Researcher: The target is an SseB protein N-terminal domain-containing protein from Microbacteriaceae.

Target sequence: MRREVIVPPALYLPLVSDPEGRGQLAVVQKLVDGRRGLLAYTALDRLADACGREQPWMLLMTSELDRIRQMQPFDVVAFDLDIPPQSRRGGRLG

Starting antibody Fv: VH: QITLKESGPTLVKPTQTLTLTCTVSGFSVKDFSLHWIRQPPGKALEWLGVISALGITHYNAAFMSRLTITKDNSKNQVVLTMNNMDPVDTATYYCARSKFGSWTAAYWGQGTLVTVSS VL: DIQMTQSPSSLSASVGDRVTITCKASQDILEHLAWYQQKPGKAPKLLIYDVSNRFTGVPDRFSGSGYGTDFTFTISSLQPEDIATYFCQQEFGNSYTFGQGTKLEIK

Predicted structure:
């Protein structure tokens, strides 16, 4: 199950709106193995294919992942995770 | 102010289908995970299932054959459907909203008692 | 599914006592554990999430610790208003099972 992966210096993170404030949040999803996975994409076309072409996103330097973890706890980064079509509406997650 | 309210029938006959609606205010169901949990009188809490912000459902294996959770973002509601009710299903049924950014059930409705009896 | 076993099932203590409740998971759940308080006739209230973090408004006499399979909930100095049933809940994976509960009474 484990493999060594060369992590790129930056990742594309899909963003959703904070329902109770201003700003946007990364997406954390439960994985099949029970861990909390931060959704991250190694290329923008992969994010668009998975989340939709209207999906808001940010570029995050990989060195800043711990800052995201402090705001939104996660166990692992889920690289290039496929999203079921029923989880998208209007070209974006939701 | 975050509120959740369970509504539906309080008496159901064996074999009938239970439908409960959780109506919420102070937040949108599109943004949070919502759980259904029940508690038989005098007994432990029993987790039934969850629907995520993205609409993905997961169910307790013991109930998954007869349980469906759906949501309607436009009505701001989450609906529990449970087929083939039995007297052992008599319980108080709760809906609960996750903590922001997680799945922890932080805000609970008052619950509704459903009695299954001939 | 992951089974959660609480100990003890019930407990009686005096005001000011230190109270300890344990929860054991049937498999490794990392730190995916919450504790709830339920008073008679009321919905449960979240006290602690991710093992050790107090939810908003929860007094600091309530605490939690543990990792993996063995978890502890502590009331440092029992107060009369702490009469309740306490539940742990694992939140690992896509199953969110509760322990059977611990009923706490004041002597």

Modeller: The structures are computed, so every effect on binding is a prediction, not a measurement.

Researcher: Numbering each chain sequentially, what about heavy L54V with light G93A, N94S and Y96T?

Modeller: Heavy L54 touches target S87 and L93, light G93 and Y96 hydrogen-bond to target K30, and light N94 grazes target L31. The variant is far less likely to bind, by the model. It has no reliable placement, so contacts cannot say why.

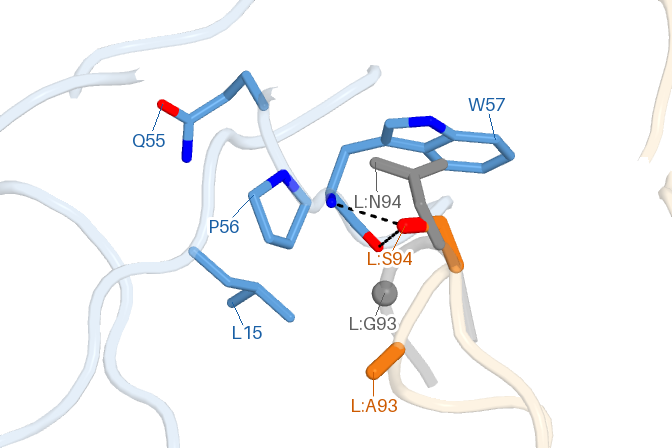
Light N94S and G93A near target L15, Q55, P56 and W57, with the old binder overlaid on the new pose (old side chains gray, new orange, target blue). Here and below, any dashes link polar atoms that lie close in one sampled model; the discussion ignores those that don't recur across predictions.

Researcher: And light N94S alone, changing only the residue that grazes target L31?

Modeller: It is predicted to be very damaging, again leaving the pose uncertain. So faint a contact hardly explains that. The starting design remains the reference.

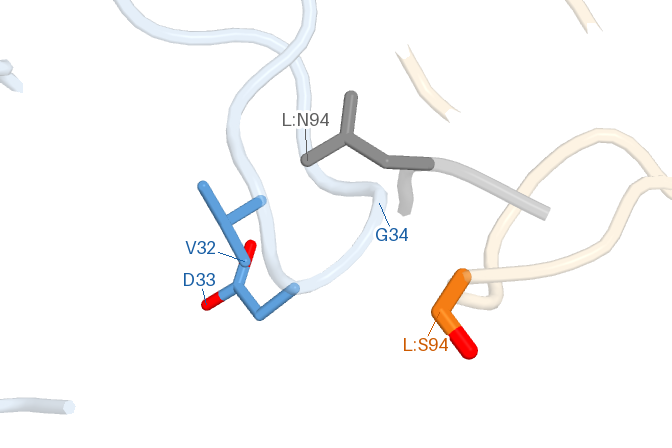
Light N94S near target V32, D33 and G34, with the old binder overlaid.

Researcher: What about heavy D31E and L54I with light L30P and F92Y?

Modeller: The old residues touch target P19, S87, D75 (faintly) and G34, respectively. The modelled interaction gets much weaker, with no dependable pose. Proline might distort CDR-L1, but its effect is not isolated.

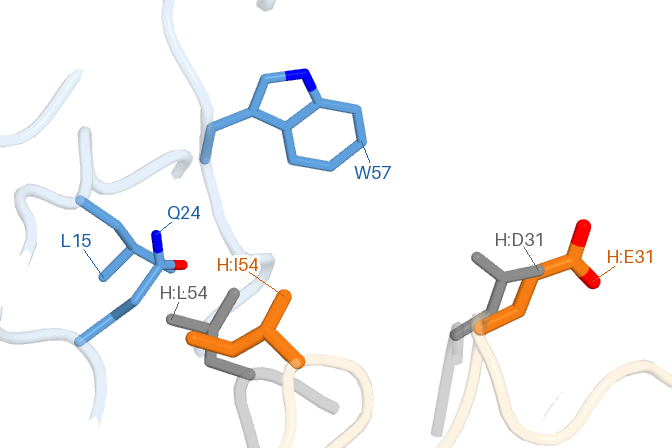
Heavy L54I and D31E near target L15, Q24 and W57, with the old binder overlaid.

Researcher: Heavy G101Q and S102Y with light E91D and N94S?

Modeller: Neither heavy residue has a steady contact, light E91's backbone bonds to target K30, and light N94 grazes target L31. This set is predicted to stabilize the complex and becomes the reference. Heavy Q101 hydrogen-bonds to the backbone of target A26 and V28 and rests against V27, while heavy Y102 brushes target R36 and P73. Light D91 gains a salt bridge to target R36 as light E31 loses one, and light Y96 loses its bond to target K30. Glutamine's amide can both donate and accept hydrogen bonds, which probably suits this exposed backbone, though the credit is shared. Light N94S is carried along despite its result alone.

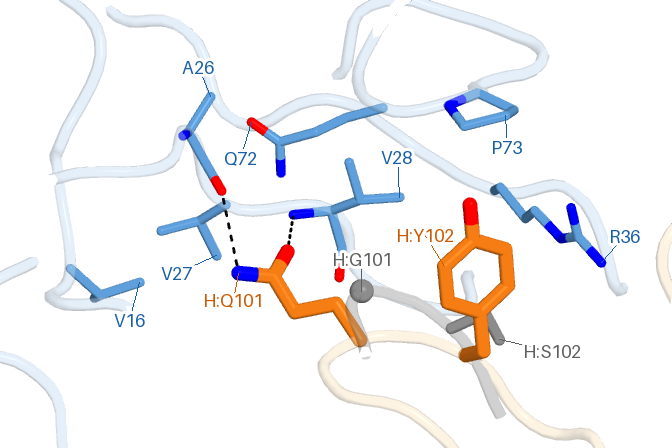
Heavy G101Q and S102Y beside target A26, V27, V28, R36 and P73.

Researcher: How about heavy D31Y, L54I and R97G with light D50L?

Modeller: The heavy residues meet target P19, S87 and, lightly, E20, while light D50 pairs with target R36. The combination is predicted to destabilize the complex greatly. That salt bridge disappears, heavy I54 shifts to target V27 and Q29, and heavy Q101 loses target V27 and V28. The lost charge pair and the shift may both contribute.

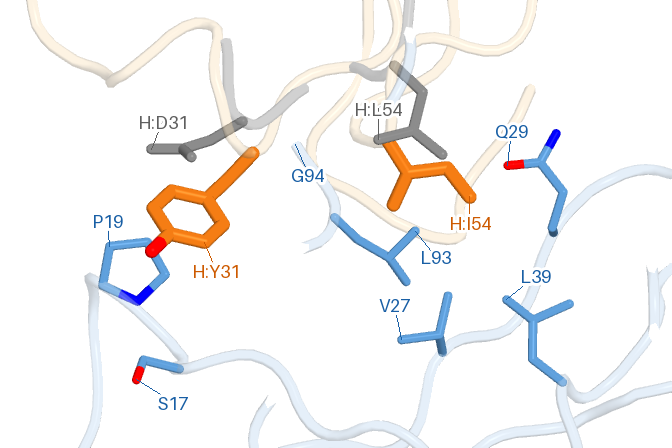
Heavy L54I and D31Y with target P19, V27 and Q29.

Researcher: What do heavy K30T and light E31D do?

Modeller: Heavy K30 has no steady partner, and light E31 lies near the like-charged target D75. The pair is predicted to be advantageous and is carried forward. Light D31, still near target D75, takes over the salt bridge to target R36 from light D91, and heavy L54 gains target G94. Heavy T30 makes no steady contact. The shorter acid may fit better, but neither mutation is isolated.

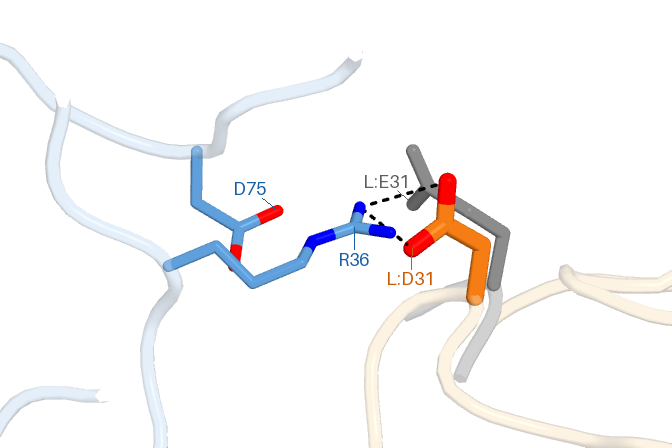
Light E31D with target R36 and D75.

Researcher: And heavy Q101W with light F92Y?

Modeller: Heavy Q101 bonds to the target backbone, and light F92 lies against target G34 and R35. The modelled interaction gets far weaker. Tryptophan touches target V16 and V27 without those hydrogen bonds, and tyrosine only skims target D33 to R35. Bulk seems a poor substitute for the amide, although the looser light-chain contact could also matter.

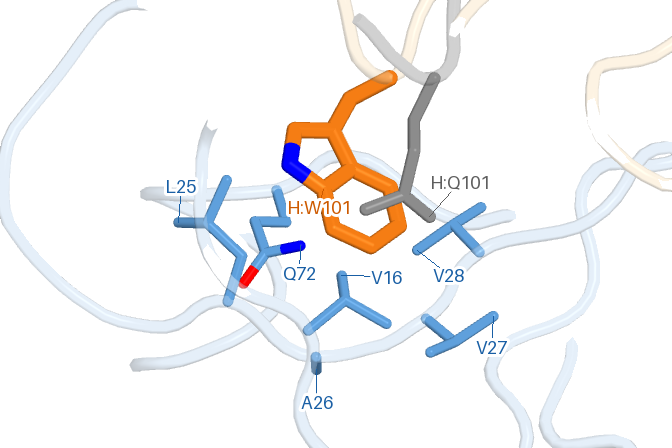
Heavy Q101W among target V16, A26, V27 and V28.

Researcher: What about light L30R alone?

Modeller: The leucine rests against target D75. By the model, this variant is less likely to bind. Arginine forms a salt bridge with D75, but light F92 loses target G34 and R35. The new charge pair apparently does not repay the lost packing.

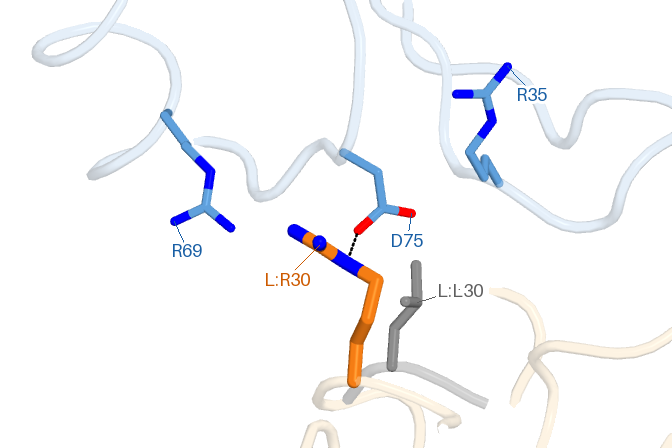
Light L30R with target R35, R69 and D75.

Researcher: Heavy L54N and K99D with light L30D and Y96Q?

Modeller: Heavy L54 touches target S87 and G94, and heavy K99 is near the like-charged target R22. Light L30 meets target D75, and light Y96 grazes target K30. These mutations are predicted to be very damaging, and no trustworthy pose emerges. An acid beside target D75 might be repelled, but that is conjecture.

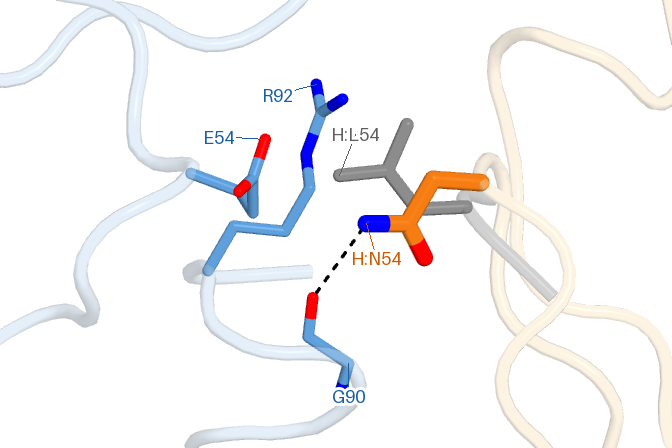
Heavy L54N near target E54, G90 and R92, with the old binder overlaid.

Researcher: What does light F92P do, replacing the ring against target G34 and R35?

Modeller: It is predicted to destabilize the complex severely. Proline only brushes G34, and light L30 loses target D75. The cause could be the missing ring, proline's constraint on the loop backbone, or both.

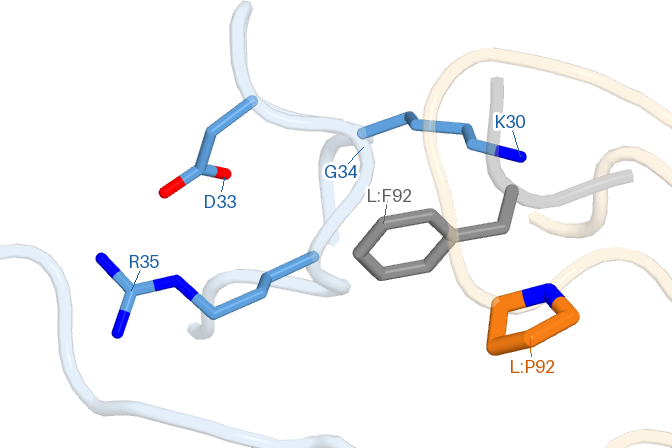
Light F92P beside target K30, G34 and R35.

Researcher: And heavy L54T, where leucine touches target S87 and G94?

Modeller: The modelled interaction gets stronger, making this the reference. Threonine keeps only S87, but heavy T30 gains a backbone hydrogen bond to target R89, and heavy F100 settles against target E20. A smaller, polar residue may let the neighbouring loops sit closer.

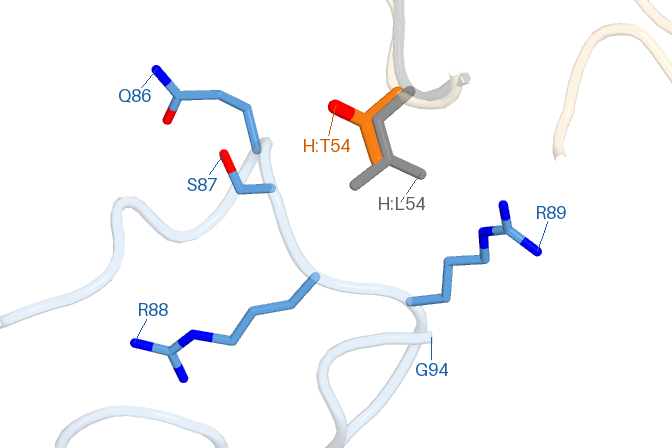
Heavy L54T with target S87, R89 and G94.

Researcher: How about heavy T30K, Q101G and Y102E with light D91E?

Modeller: Heavy T30 bonds to target R89, heavy Q101 to target A26 and V28, and light D91 to target K30, while heavy Y102 skims target R22 and P73. Binding is far less likely, by the model. Light E91 keeps its bond, but those from heavy positions 30 and 101 vanish, and heavy F100 loses target E20. This fits an anchoring role for glutamine without proving it.

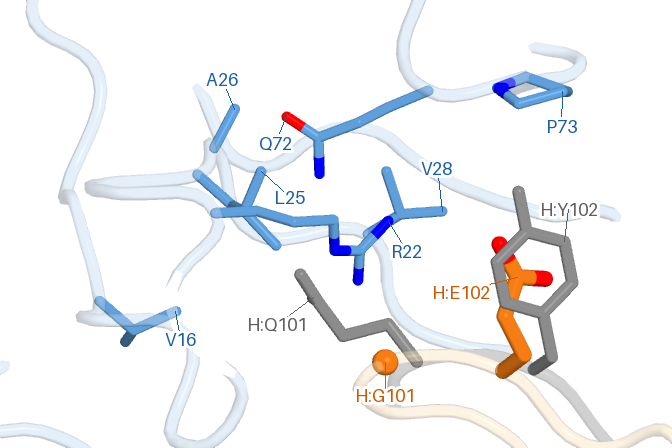
Heavy Q101G and Y102E with target R22, A26, V28 and P73.

Researcher: What about T30K, F32Y, F100L and W103F, all heavy?

Modeller: T30 bonds to target R89, and F32 touches target P19 and E20. F100 covers target V16, D18 to E20 and L25, while W103 spans target V28 to K30 and R36. The set is predicted to be strongly damaging. Tyrosine gains a hydrogen bond to target E20, but heavy R97 loses its salt bridge there, and the R89 bond goes. Leucine keeps only target P19 and L25, and phenylalanine only target K30. Reduced coverage of the P19 loop plausibly contributes.

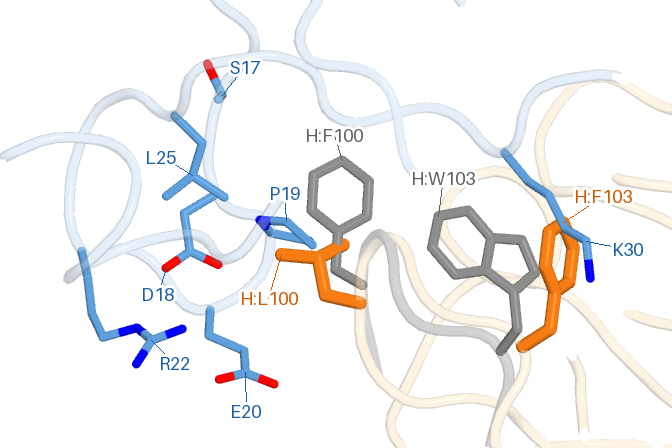
Heavy F100L and W103F with target P19, E20, L25 and K30.

Researcher: Light L30V and Y96N?

Modeller: Leucine rests on target D75, and tyrosine grazes target K30. The modelled interaction gets weaker. Valine scarcely reaches D75, asparagine has no steady partner, and heavy T30 loses target R89. Both replacements may simply be too short.

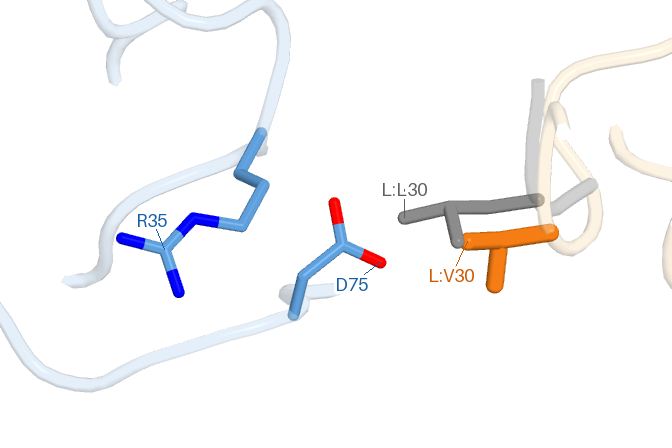
Light L30V beside target R35 and D75.

Researcher: And heavy T30E and W103Q with light V51A?

Modeller: Heavy T30 bonds to target R89, heavy W103 spans target V28 to K30 and R36, and light V51 has no steady contact. The variant is more likely to bind, by the model, and becomes the reference. Heavy E30 keeps the backbone bond, while the other new residues lack steady contacts. Heavy Y102 now lies against target V28 and R36, and heavy Q101 adds a bond to target Q72, though heavy F100 loses target D18 and E20. Neighbours may compensate for the tryptophan, but the contacts do not fully explain the gain.

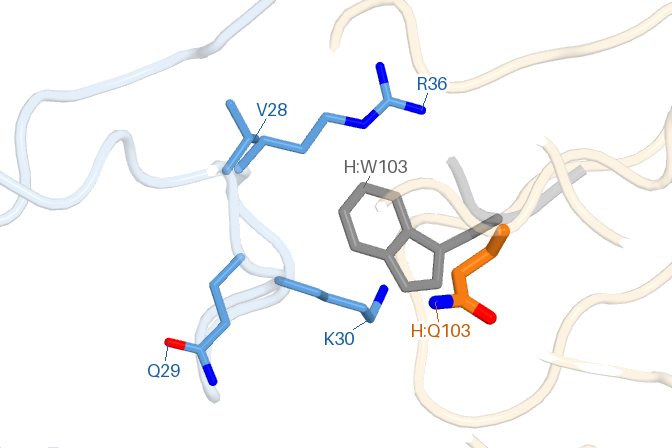
Heavy W103Q with target V28, Q29, K30 and R36.

Researcher: What about light L30V and D31R?

Modeller: Light L30 touches target D75, and light D31 sits near that same acid. The pair is predicted to destabilize the complex greatly. Arginine forms a salt bridge with D75 but approaches target R69, and valine hardly reaches D75. Repulsion and thinner packing probably outweigh the new bridge.

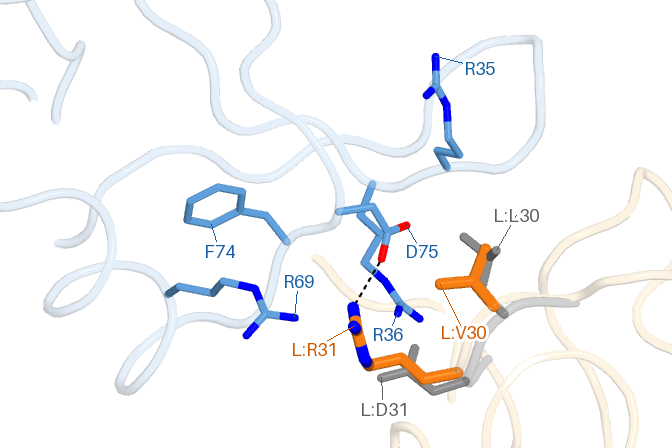
Light D31R and L30V among target R35, R36, R69 and D75.

Researcher: Which design is best overall?

Modeller: The one carrying heavy K30E, L54T, G101Q, S102Y and W103Q with light E31D, V51A, E91D and N94S. By the model, it is far more likely to bind than the start, and its predicted interface is confident.

Final sequence: VH: QITLKESGPTLVKPTQTLTLTCTVSGFSVEDFSLHWIRQPPGKALEWLGVISATGITHYNAAFMSRLTITKDNSKNQVVLTMNNMDPVDTATYYCARSKFQYQTAAYWGQGTLVTVSS VL: DIQMTQSPSSLSASVGDRVTITCKASQDILDHLAWYQQKPGKAPKLLIYDASNRFTGVPDRFSGSGYGTDFTFTISSLQPEDIATYFCQQDFGSSYTFGQGTKLEIK

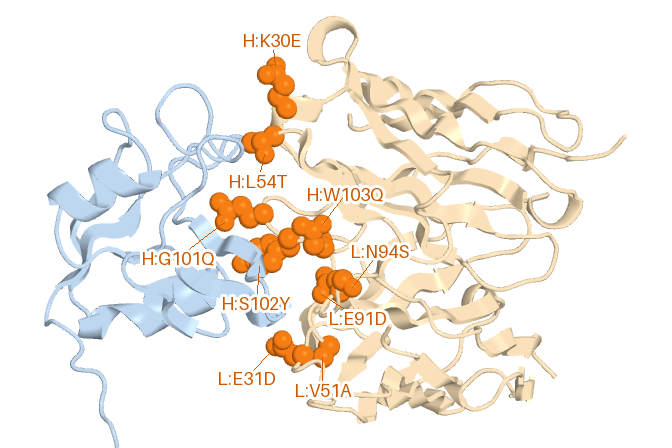
The final complex, with the target pale blue, the binder pale orange and side chains that differ from the start as orange spheres.

Researcher: So what does this target want from a binder?

Modeller: On the heavy chain, the predictions favor glutamine at 101 for the backbone of target A26 and V28, aromatics at 32 and 100 around target P19, tyrosine at 102 against target V28 and R36, and a compact threonine at 54 beside target S87. Tryptophan at 103 appears dispensable.

On the light chain, they favor acids at 50 and 91 for target R36, backbone bonds from 91 to 93 to target K30, phenylalanine at 92 against target G34 and R35, and leucine at 30 and histidine at 32 by target D75.

They disfavor proline at light 92, replacing heavy Q101, shortening light L30, and arginine at light 30 or 31, even though it pairs with target D75. Most of these preferences come from grouped mutations, so they are less certain than the single changes.